# Reading a minibinder interface on a bacterial GNAT acetyltransferase

The surface this binder covered ran along one helix of a bacterial GNAT family acetyltransferase, took in the loop leading into that helix, and reached across to the N-terminal tail and strand. Hydrophobic side chains lay between strand and helix, bordered by arginines, lysines and acidic residues.

Target sequence: MLDLKIKYNELTAEQFIELWETVWGDGPSLEQTRLAMKHTLFRVSIWDGDCIVAMARMNGDMGLNYYIKDVVVRPEYQGKGIGRMLIDELRRFINNNGVKGTDIFVELCAVPDKIPFYEKFGFEANEAQRLKKFYHVE

Starting minibinder, 64 residues: MFEFLEKYDTYESKRLYVLLIDSDESDLSPEEEETRDKMVDVLHALIDKKAKEAGIDRYEVMSS

In silico complex, binder last:
């Protein structure tokens, strides 16, 4: 029986990398991740004791749009409703910080096998193509 | 719906929410999954409502 704790804006770069690497392998550098955490609007993390088991982060301007990024559940904890816990907290943050009566654009990029998960929460795939480029910081 | 949950305080509501989240989704029929999801929604909202009524910081509840 899990005893899960939810924390807000406390995710460190070290914790982010630890959890990221359980799913994706080699993560970003510690220095790069610290800069990212410093500038992330909202971070949610889920804990089983001292073990981080899930995270998500979200950037945006709170009025017009958000981007959800880096939604990760530790592999041993997948197949439960833990991903939903993350989405619940992101939705609550959006609802509590917006202008009443307005619509806010919320987007994410999902690998194809995760699309059904996000569709449960009202996200839609669209026809627009994602354009990407890796910029090398000189 | 799920009026019987109204008897629980904010900490109890958080514990029940986590317990329902912990259930194995692969063991539920589609109808059972829908019912569980509705109950989870009610409990998530009750956490906020009961915390506000009791003057308790919702963030303290969720991190407990």
């Amino acid at each position: 029986m899990l005893d899960l704790k939810i924390k807000y804006n406390e995710l460190t770069a070290e914790q982010f990398i630890e959890l990221w690497e359980t799913v994706w392998g080699d993560g970003p550098s510690l220095e790069q991740t610290r800069l990212a955490m410093k500038h992330t609007l909202f971070r949610v993390s889920i804990w089983d004791g001292d073990c981080i088991v899930a995270m998500a982060r979200m950037n945006g301007d709170m009025g017009l749009n958000y981007y959800i990024k880096d939604v990760v559940v530790r592999p041993e904890y997948q197949g439960k409703g833990i991903g939903r816990m993350l989405i619940d907290e992101l939705r609550r943050f959006i609802n509590n910080n917006g202008v009443k009566g307005t619509d806010i654009f919320v987007e994410l990029c999902a690998v194809p096998d995760k699309i059904p998960f996000y569709e449960k929460f009202g996200f839609e795939a669209n026809e627009a193509q994602r354009l990407k480029k890796f910029y090398h910081v000189e | 719906m799920f009026e019987f949950l109204e008897k629980y305080d904010t900490y109890e509501s958080k514990r029940l929410y986590v317990l329902l989240i912990d259930s194995d989704e692969s063991d539920l029929s589609p109808e059972e999954e829908e019912t569980r999801d509705k109950m989870v929604d009610v409990l998530h909202a009750l956490i906020d409502k009961k915390a506000k009524e009791a003057g308790i910081d919702r963030y303290e509840v969720m991190s407990s």

Every structure and every verdict on binding here was computed, and none was measured. Each variant was made from the best design so far, called the baseline, and compared with it. Replacements always refer to the binder.

## E3->S and H44->Y

Binder E3, in helix 1, had no lasting target contact. H44, in helix 3, lay against target D88 and R92 and hydrogen-bonded to E89. With serine and tyrosine in their places, the variant was far less likely to bind, by the model, and had no reliable pose. Crowding at position 44 seemed the likelier cause, although neither replacement was tested alone.

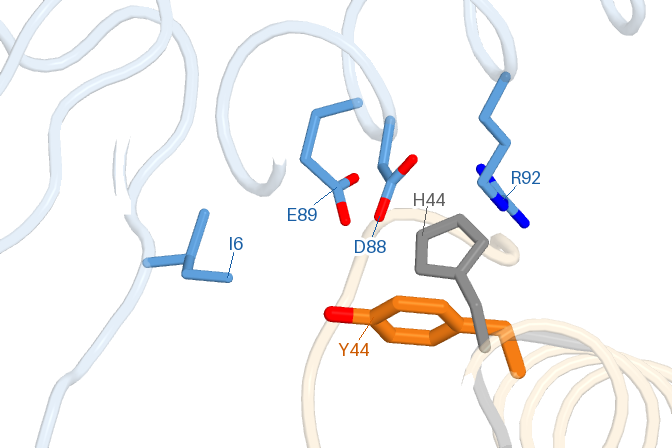
H44->Y near target D88, E89 and R92, with the old side chain gray, the new one orange and target residues blue. These views use one predicted model apiece and draw its polar contacts as dashes; a bond that most other predictions lack is treated as absent in the text.

## D22->V and R58->E

In helix 2, D22 hydrogen-bonded to the backbone of target L2 and formed a salt bridge with K80. In helix 4, R58 touched target Y8, E89 and R92. Predicted binding became far less likely, and no dependable complex emerged. Valine could not keep the salt bridge, and glutamate may have repelled target E89.

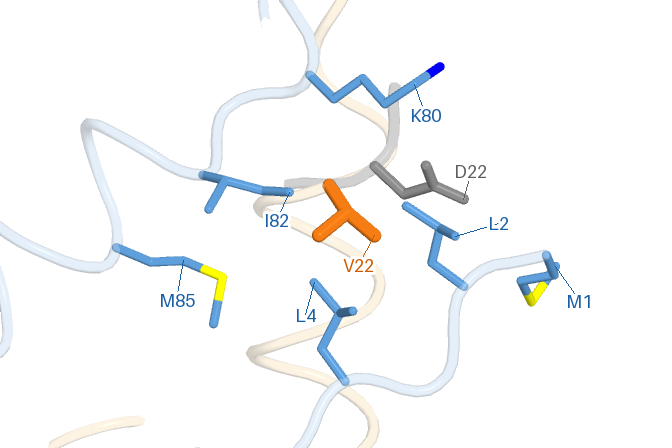
D22->V beside target M1, L2 and K80.

## R15->K and D37->Y

R15, in helix 2, made no steady contact, while D37, in helix 3, formed a salt bridge with target R84. The model rated this variant more likely to bind, and it became the baseline.

K15 stayed clear of the target, and Y37 rested against target R84. Binder S63 gained a backbone hydrogen bond with target I6, while binder I21 and D22 lost hydrogen bonds to target G81 and L2. An aromatic ring can sit well against arginine, but the gain could not be assigned to either replacement.

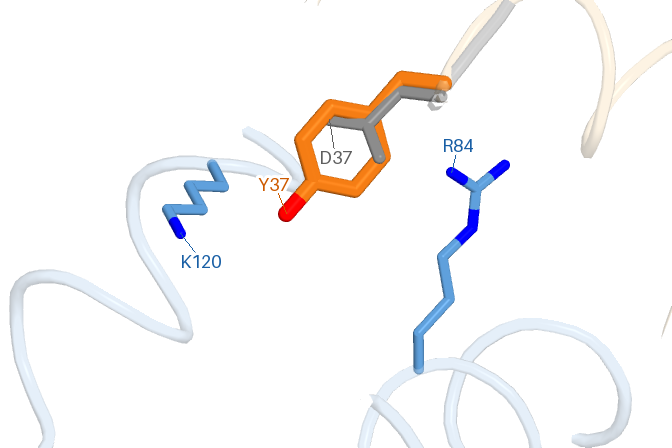
D37->Y with target R84 and K120.

## D22->I and M62->R

D22 now simply leaned on target L2. M62, in helix 4, nestled against target I6 and Y8 and shared a backbone hydrogen bond with I6. This pair was far less likely to bind, by the model, which could not place it reliably. Putting a charge against the hydrophobic strand was one plausible cost.

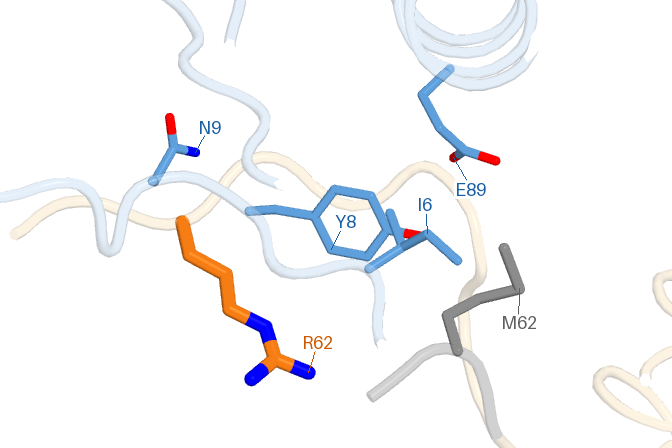
M62->R near target I6, Y8 and E89.

## M62->W

Here tryptophan alone replaced the methionine lying on target I6 and Y8. The predicted chance of binding fell sharply, leaving no trustworthy pose. Hydrophobicity was evidently not enough: the rigid double ring was probably too large for a space that flexible methionine fitted.

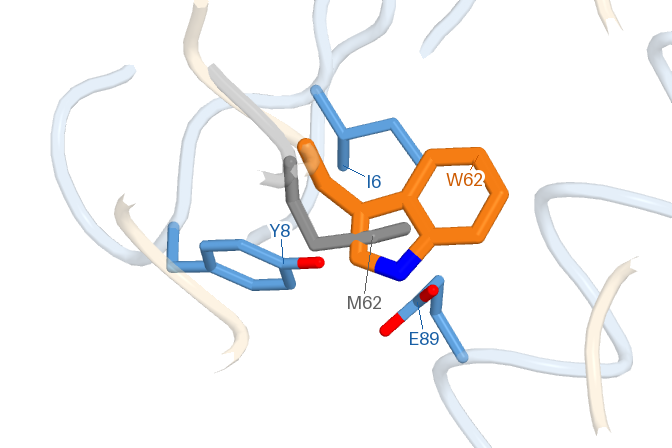
M62->W beside target I6, Y8 and E89.

## D22->L and S63->F

D22 touched target L2, and S63, late in helix 4, shared a backbone hydrogen bond with target I6. Leucine and phenylalanine made binding far less likely in the prediction, with no settled placement. Either losing the acid near target K80 or adding bulk beside the strand could have been responsible.

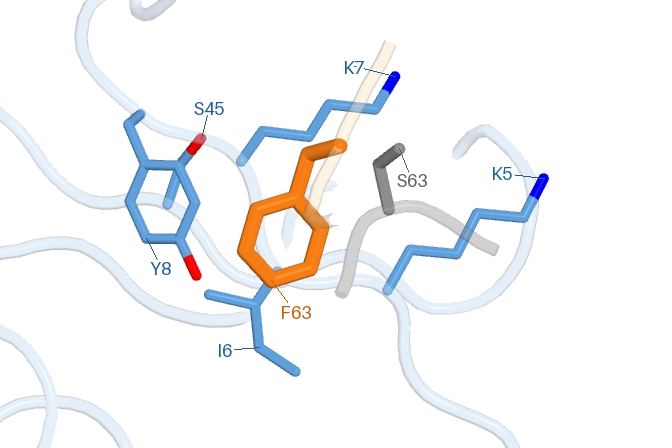
S63->F alongside target K5, I6, K7 and Y8.

## V18->Y and D24->N

V18, in helix 2, sat on target L4, whereas loop residue D24 had no regular partner. The model judged the variant far less likely to bind and found no convincing complex. Tyrosine may have overfilled the valine's space, though the loop replacement could also have contributed.

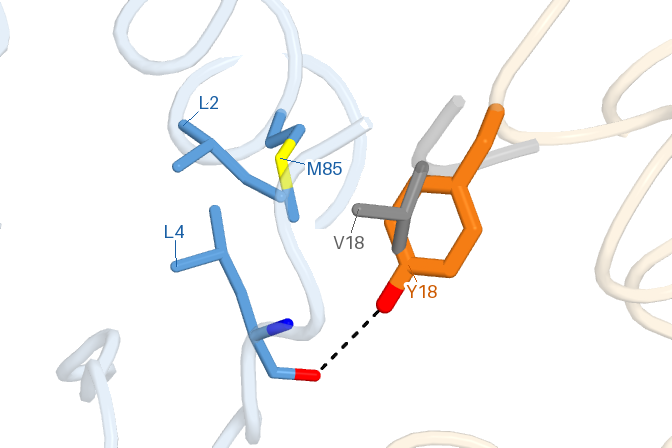
V18->Y among target L2, L4 and M85.

## R58->Y and M62->F

R58 hydrogen-bonded to target Y8 and paired with E89, but also lay against the like-charged R92. M62 covered target I6 and Y8. With aromatic rings at both positions, the variant was about as likely to bind as the baseline, by the model, and was not kept.

Y58 hydrogen-bonded to target E89 and lay against E89 and R92. F62 held on to target I6 but lost Y8. Elsewhere, binder D48 and Y59 gained hydrogen bonds, while K14 and V18 lost contact with target L4. These gains and losses may have cancelled out.

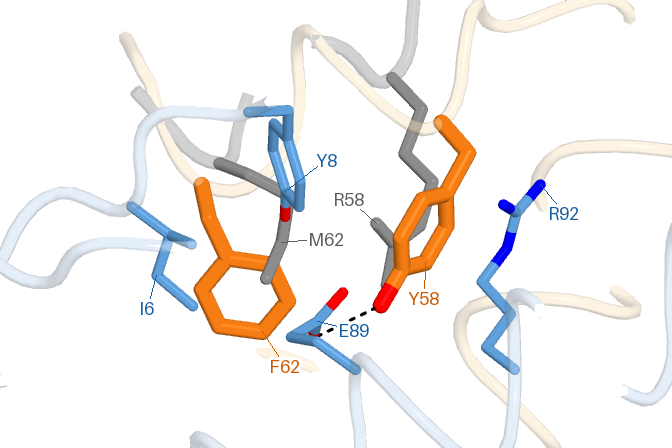
R58->Y and M62->F with target I6, Y8, E89 and R92.

## Y37->F and M62->D

Y37 rested on target R84, and M62 on target I6 and Y8. Binding was predicted to be far less likely, and the binder's position was uncertain. Phenylalanine removed only a hydroxyl, so suspicion fell mainly on the short, charged aspartate facing a hydrophobic surface.

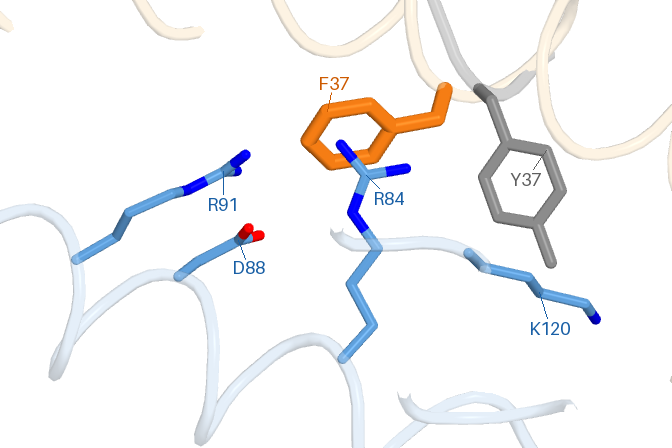
Y37->F near target R84, D88, R91 and K120.

## S23->I and V40->L

Loop residue S23 had no consistent contact, and V40, in helix 3, touched target R84. This variant was more likely to bind, by the model, and both replacements were carried forward.

I23 only grazed target G79, K80 and G81, while L40 stayed against R84. Binder I21 regained its contacts with target G81 and I82, and D22 its hydrogen bond to target L2, although S63 lost its bond to target I6. The pair may have seated helix 2 more snugly.

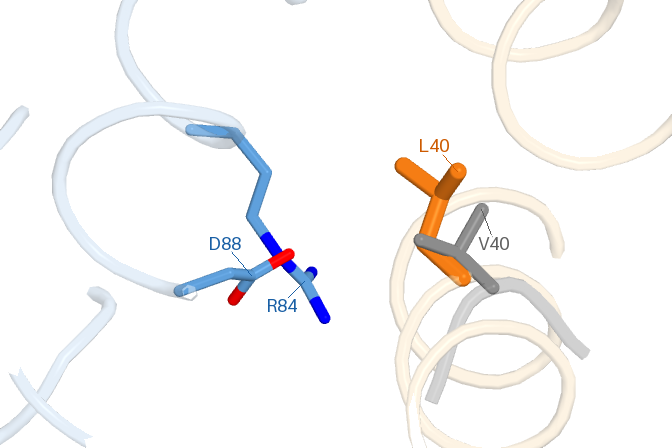
V40->L next to target R84 and D88.

## E25->A and L40->A

Loop residue E25 lay along target G79 and K80, with a backbone hydrogen bond to G79, and L40 met target R84. Trimming both to alanine left the design far less likely to bind in the model, without a reliable pose. Methyl groups probably offered too little surface to maintain those contacts.

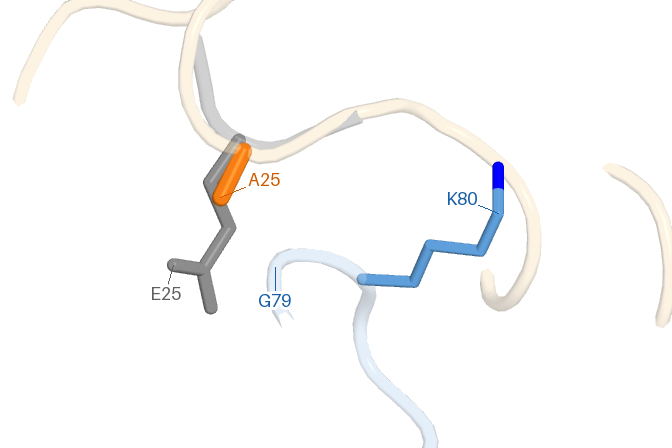
E25->A beside target G79 and K80.

## R58->F and S64->F

R58 still engaged target Y8, E89 and R92, while the terminal S64 brushed target L4 and K5. Two phenylalanines made predicted binding far less likely, and no clear arrangement formed. Unlike arginine or tyrosine, F58 had no polar group to offer target E89, though bulk at the terminus was another possible cause.

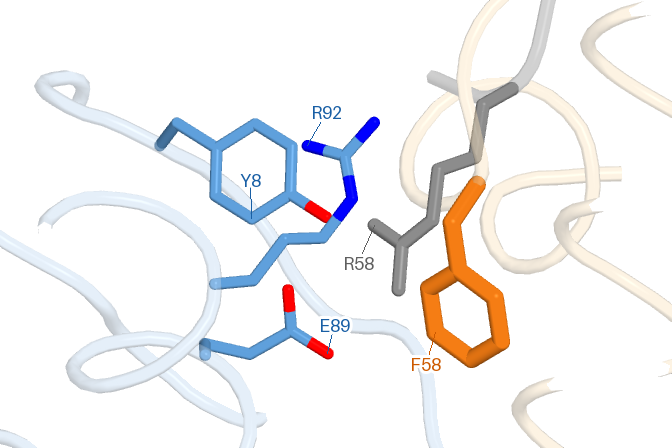
R58->F near target Y8, E89 and R92.

## V18->M

Methionine replaced the valine resting on target L4. By the model, this variant was less likely to bind, so the baseline stood. M18 reached both target L4 and M85, but binder K14 lost its hydrogen bond to the L4 backbone. The longer side chain may have gained its extra contact by nudging the helix out of position.

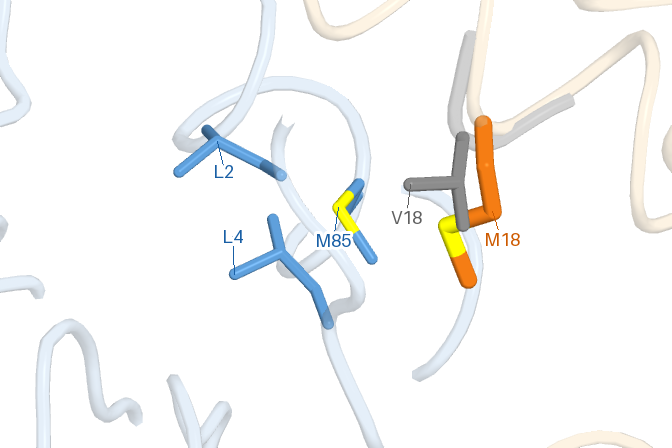
V18->M among target L2, L4 and M85.

## Y37->E and D48->L

In this baseline, Y37 touched target R84, K120 and F121. Farther along helix 3, D48 formed a salt bridge with target R92. The variant came out far less likely to bind, with no dependable pose in the prediction. An acid at position 37 had been workable at the start, which pointed toward the lost D48 salt bridge, although glutamate's extra length could also have mattered.

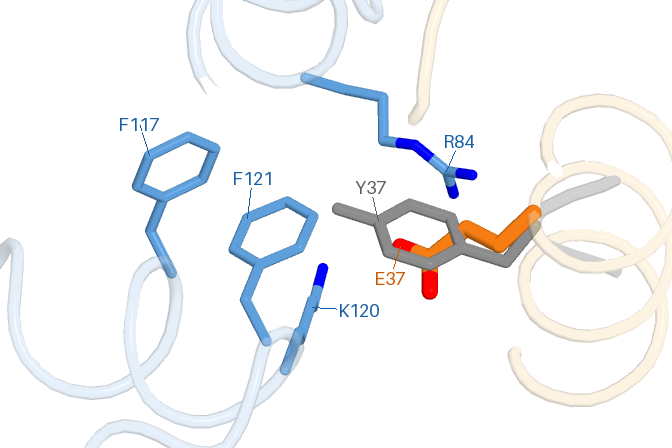
Y37->E with target R84, F117, K120 and F121.

## K15->R

This replacement restored the starting arginine where lysine had no steady target contact. The model found the variant more likely to bind, and it became the baseline. R15 had no steady contact either, and binder Y59 lost a hydrogen bond to target E10, so the contacts did not explain the gain.

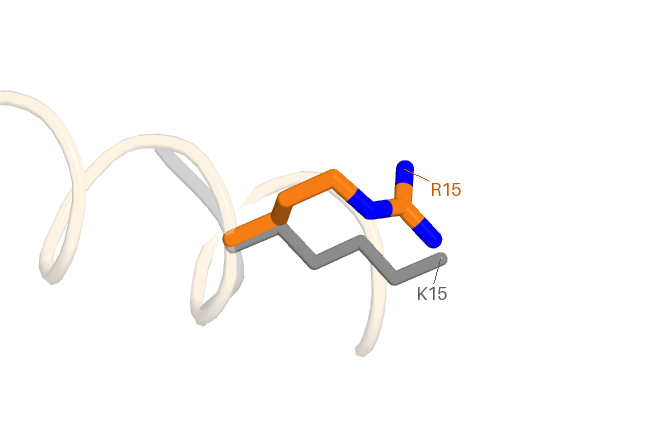
K15->R, with no target residue close enough to draw.

## Y59->S and M62->S

In helix 4, Y59 leaned on target Y8, and M62 on both I6 and Y8. With serine at each, modelled binding was far less likely and the binder had no settled position. Small polar side chains presumably left the strand's hydrophobic face uncovered.

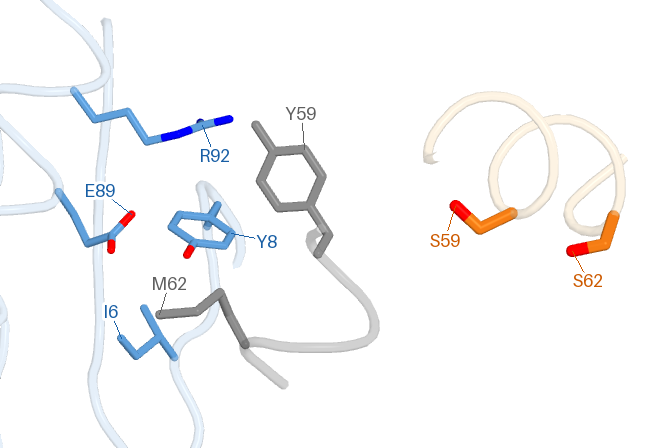
Y59->S and M62->S near target I6, Y8, E89 and R92.

## I21->M and Y59->I

I21, in helix 2, fitted against target G81, I82 and M85 and shared a backbone hydrogen bond with G81. Y59 touched target Y8. The prediction made this variant far less likely to bind and gave no credible complex. Both new residues were hydrophobic, suggesting that shape mattered at one or both sites.

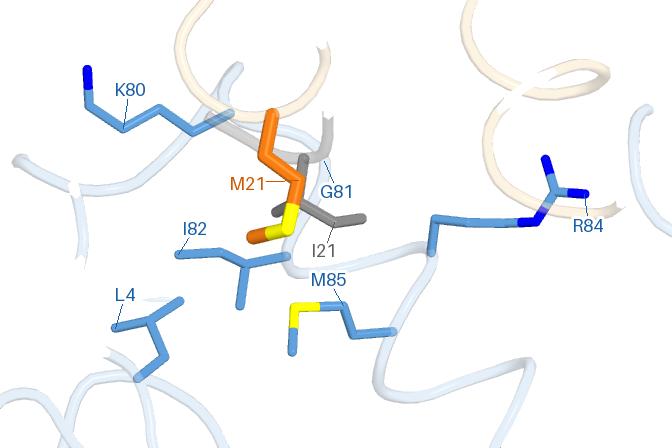
I21->M beside target G81, I82 and M85.

## Y37->D and R58->Y

Y37 lay against target R84, K120 and F121, while R58 bonded to target Y8 and E89 beside the positive R92. This variant was more likely to bind, by the model, and took over as the baseline.

The restored D37 formed salt bridges with target R84 and K120. Y58 hydrogen-bonded to target E89 and rested on E89 and R92. Elsewhere, binder D24 lost a salt bridge with target K80. Tyrosine plausibly relieved repulsion from R92 while aspartate matched a basic patch, but their contributions were not separated.

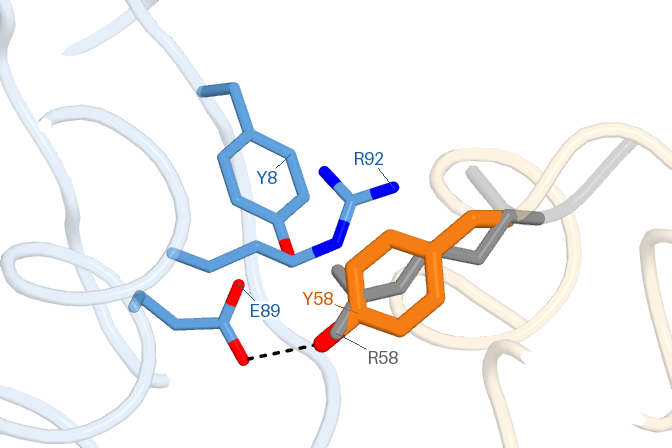
R58->Y with target Y8, E89 and R92.

## Y17->W and I21->Y

Y17, in helix 2, touched target M85 and hydrogen-bonded to D88, and I21 sat against target G81, I82 and M85. Enlarging both made the design far less likely to bind, according to the model.

W17 reached target I6 and M85 but lost the D88 bond. Y21 added contact with target R84 but lost the backbone bond to G81. Binder L40, D41 and H44 also lost contacts, suggesting that the larger rings had displaced helix 3.

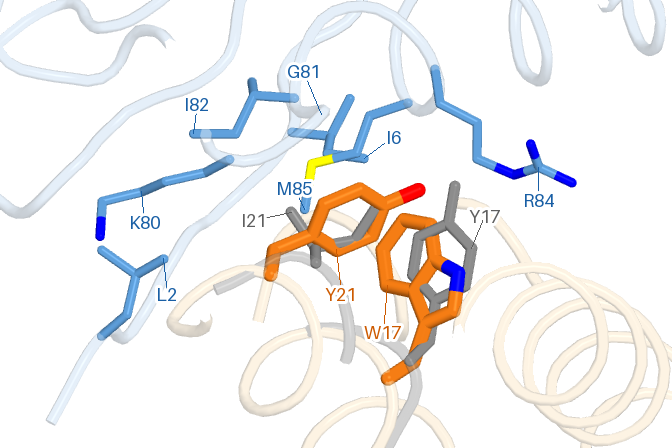
Y17->W and I21->Y among target I6, G81, I82, R84 and M85.

## S23->I, V40->L and R58->Y together

The best design was the baseline produced by Y37->D and R58->Y. Because positions 15 and 37 had returned to their original residues, it differed from the start only by S23->I, V40->L and R58->Y. By the model, it was far more likely to bind than the start, and its interface was predicted with confidence.

Final sequence: MFEFLEKYDTYESKRLYVLLIDIDESDLSPEEEETRDKMLDVLHALIDKKAKEAGIDYYEVMSS

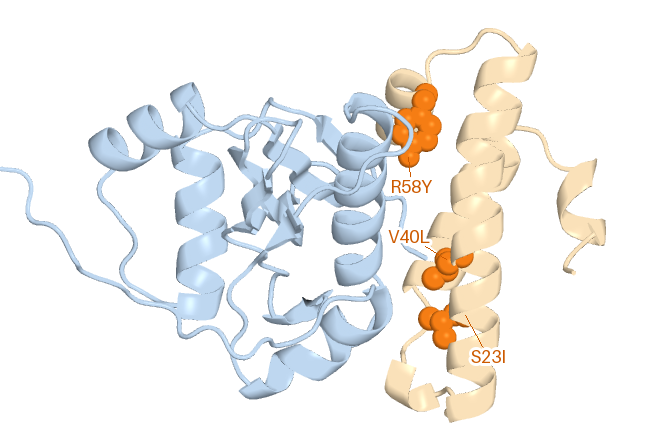
The whole final complex, with the target pale blue, the binder pale orange and side chains that differ from the start as orange spheres.

## What this target wants from a binder

The predictions favored closely fitted hydrophobic side chains over the target's N-terminal segment and the start of its helix: binder V18 on target L4, I21 on G81, I82 and M85, Y59 on Y8, and M62 on I6 and Y8. Hydrogen bonds from binder K14, I21, D22, E25 and M62 to the target backbone framed this region, and binder Y17 linked target M85 and D88.

Along the charged border, they favored binder acids facing target bases: D22 at K80, E33 at K120, D37 at R84 and K120, D41 at R84 and R91, and D48 at R92. Position 37 also accepted tyrosine. The best design placed leucine at position 40 against target R84, and a neutral, hydrogen-bonding tyrosine at position 58 against target E89 and R92, though each arrived with a second replacement.

The clearest things to avoid were tryptophan at position 62 and methionine at position 18, each of which lowered predicted binding alone. Paired replacements argued more tentatively against charged or small polar residues at 62, hydrophobic substitutes for D22 or D48, and larger rings at 17, 18, 21 or 44.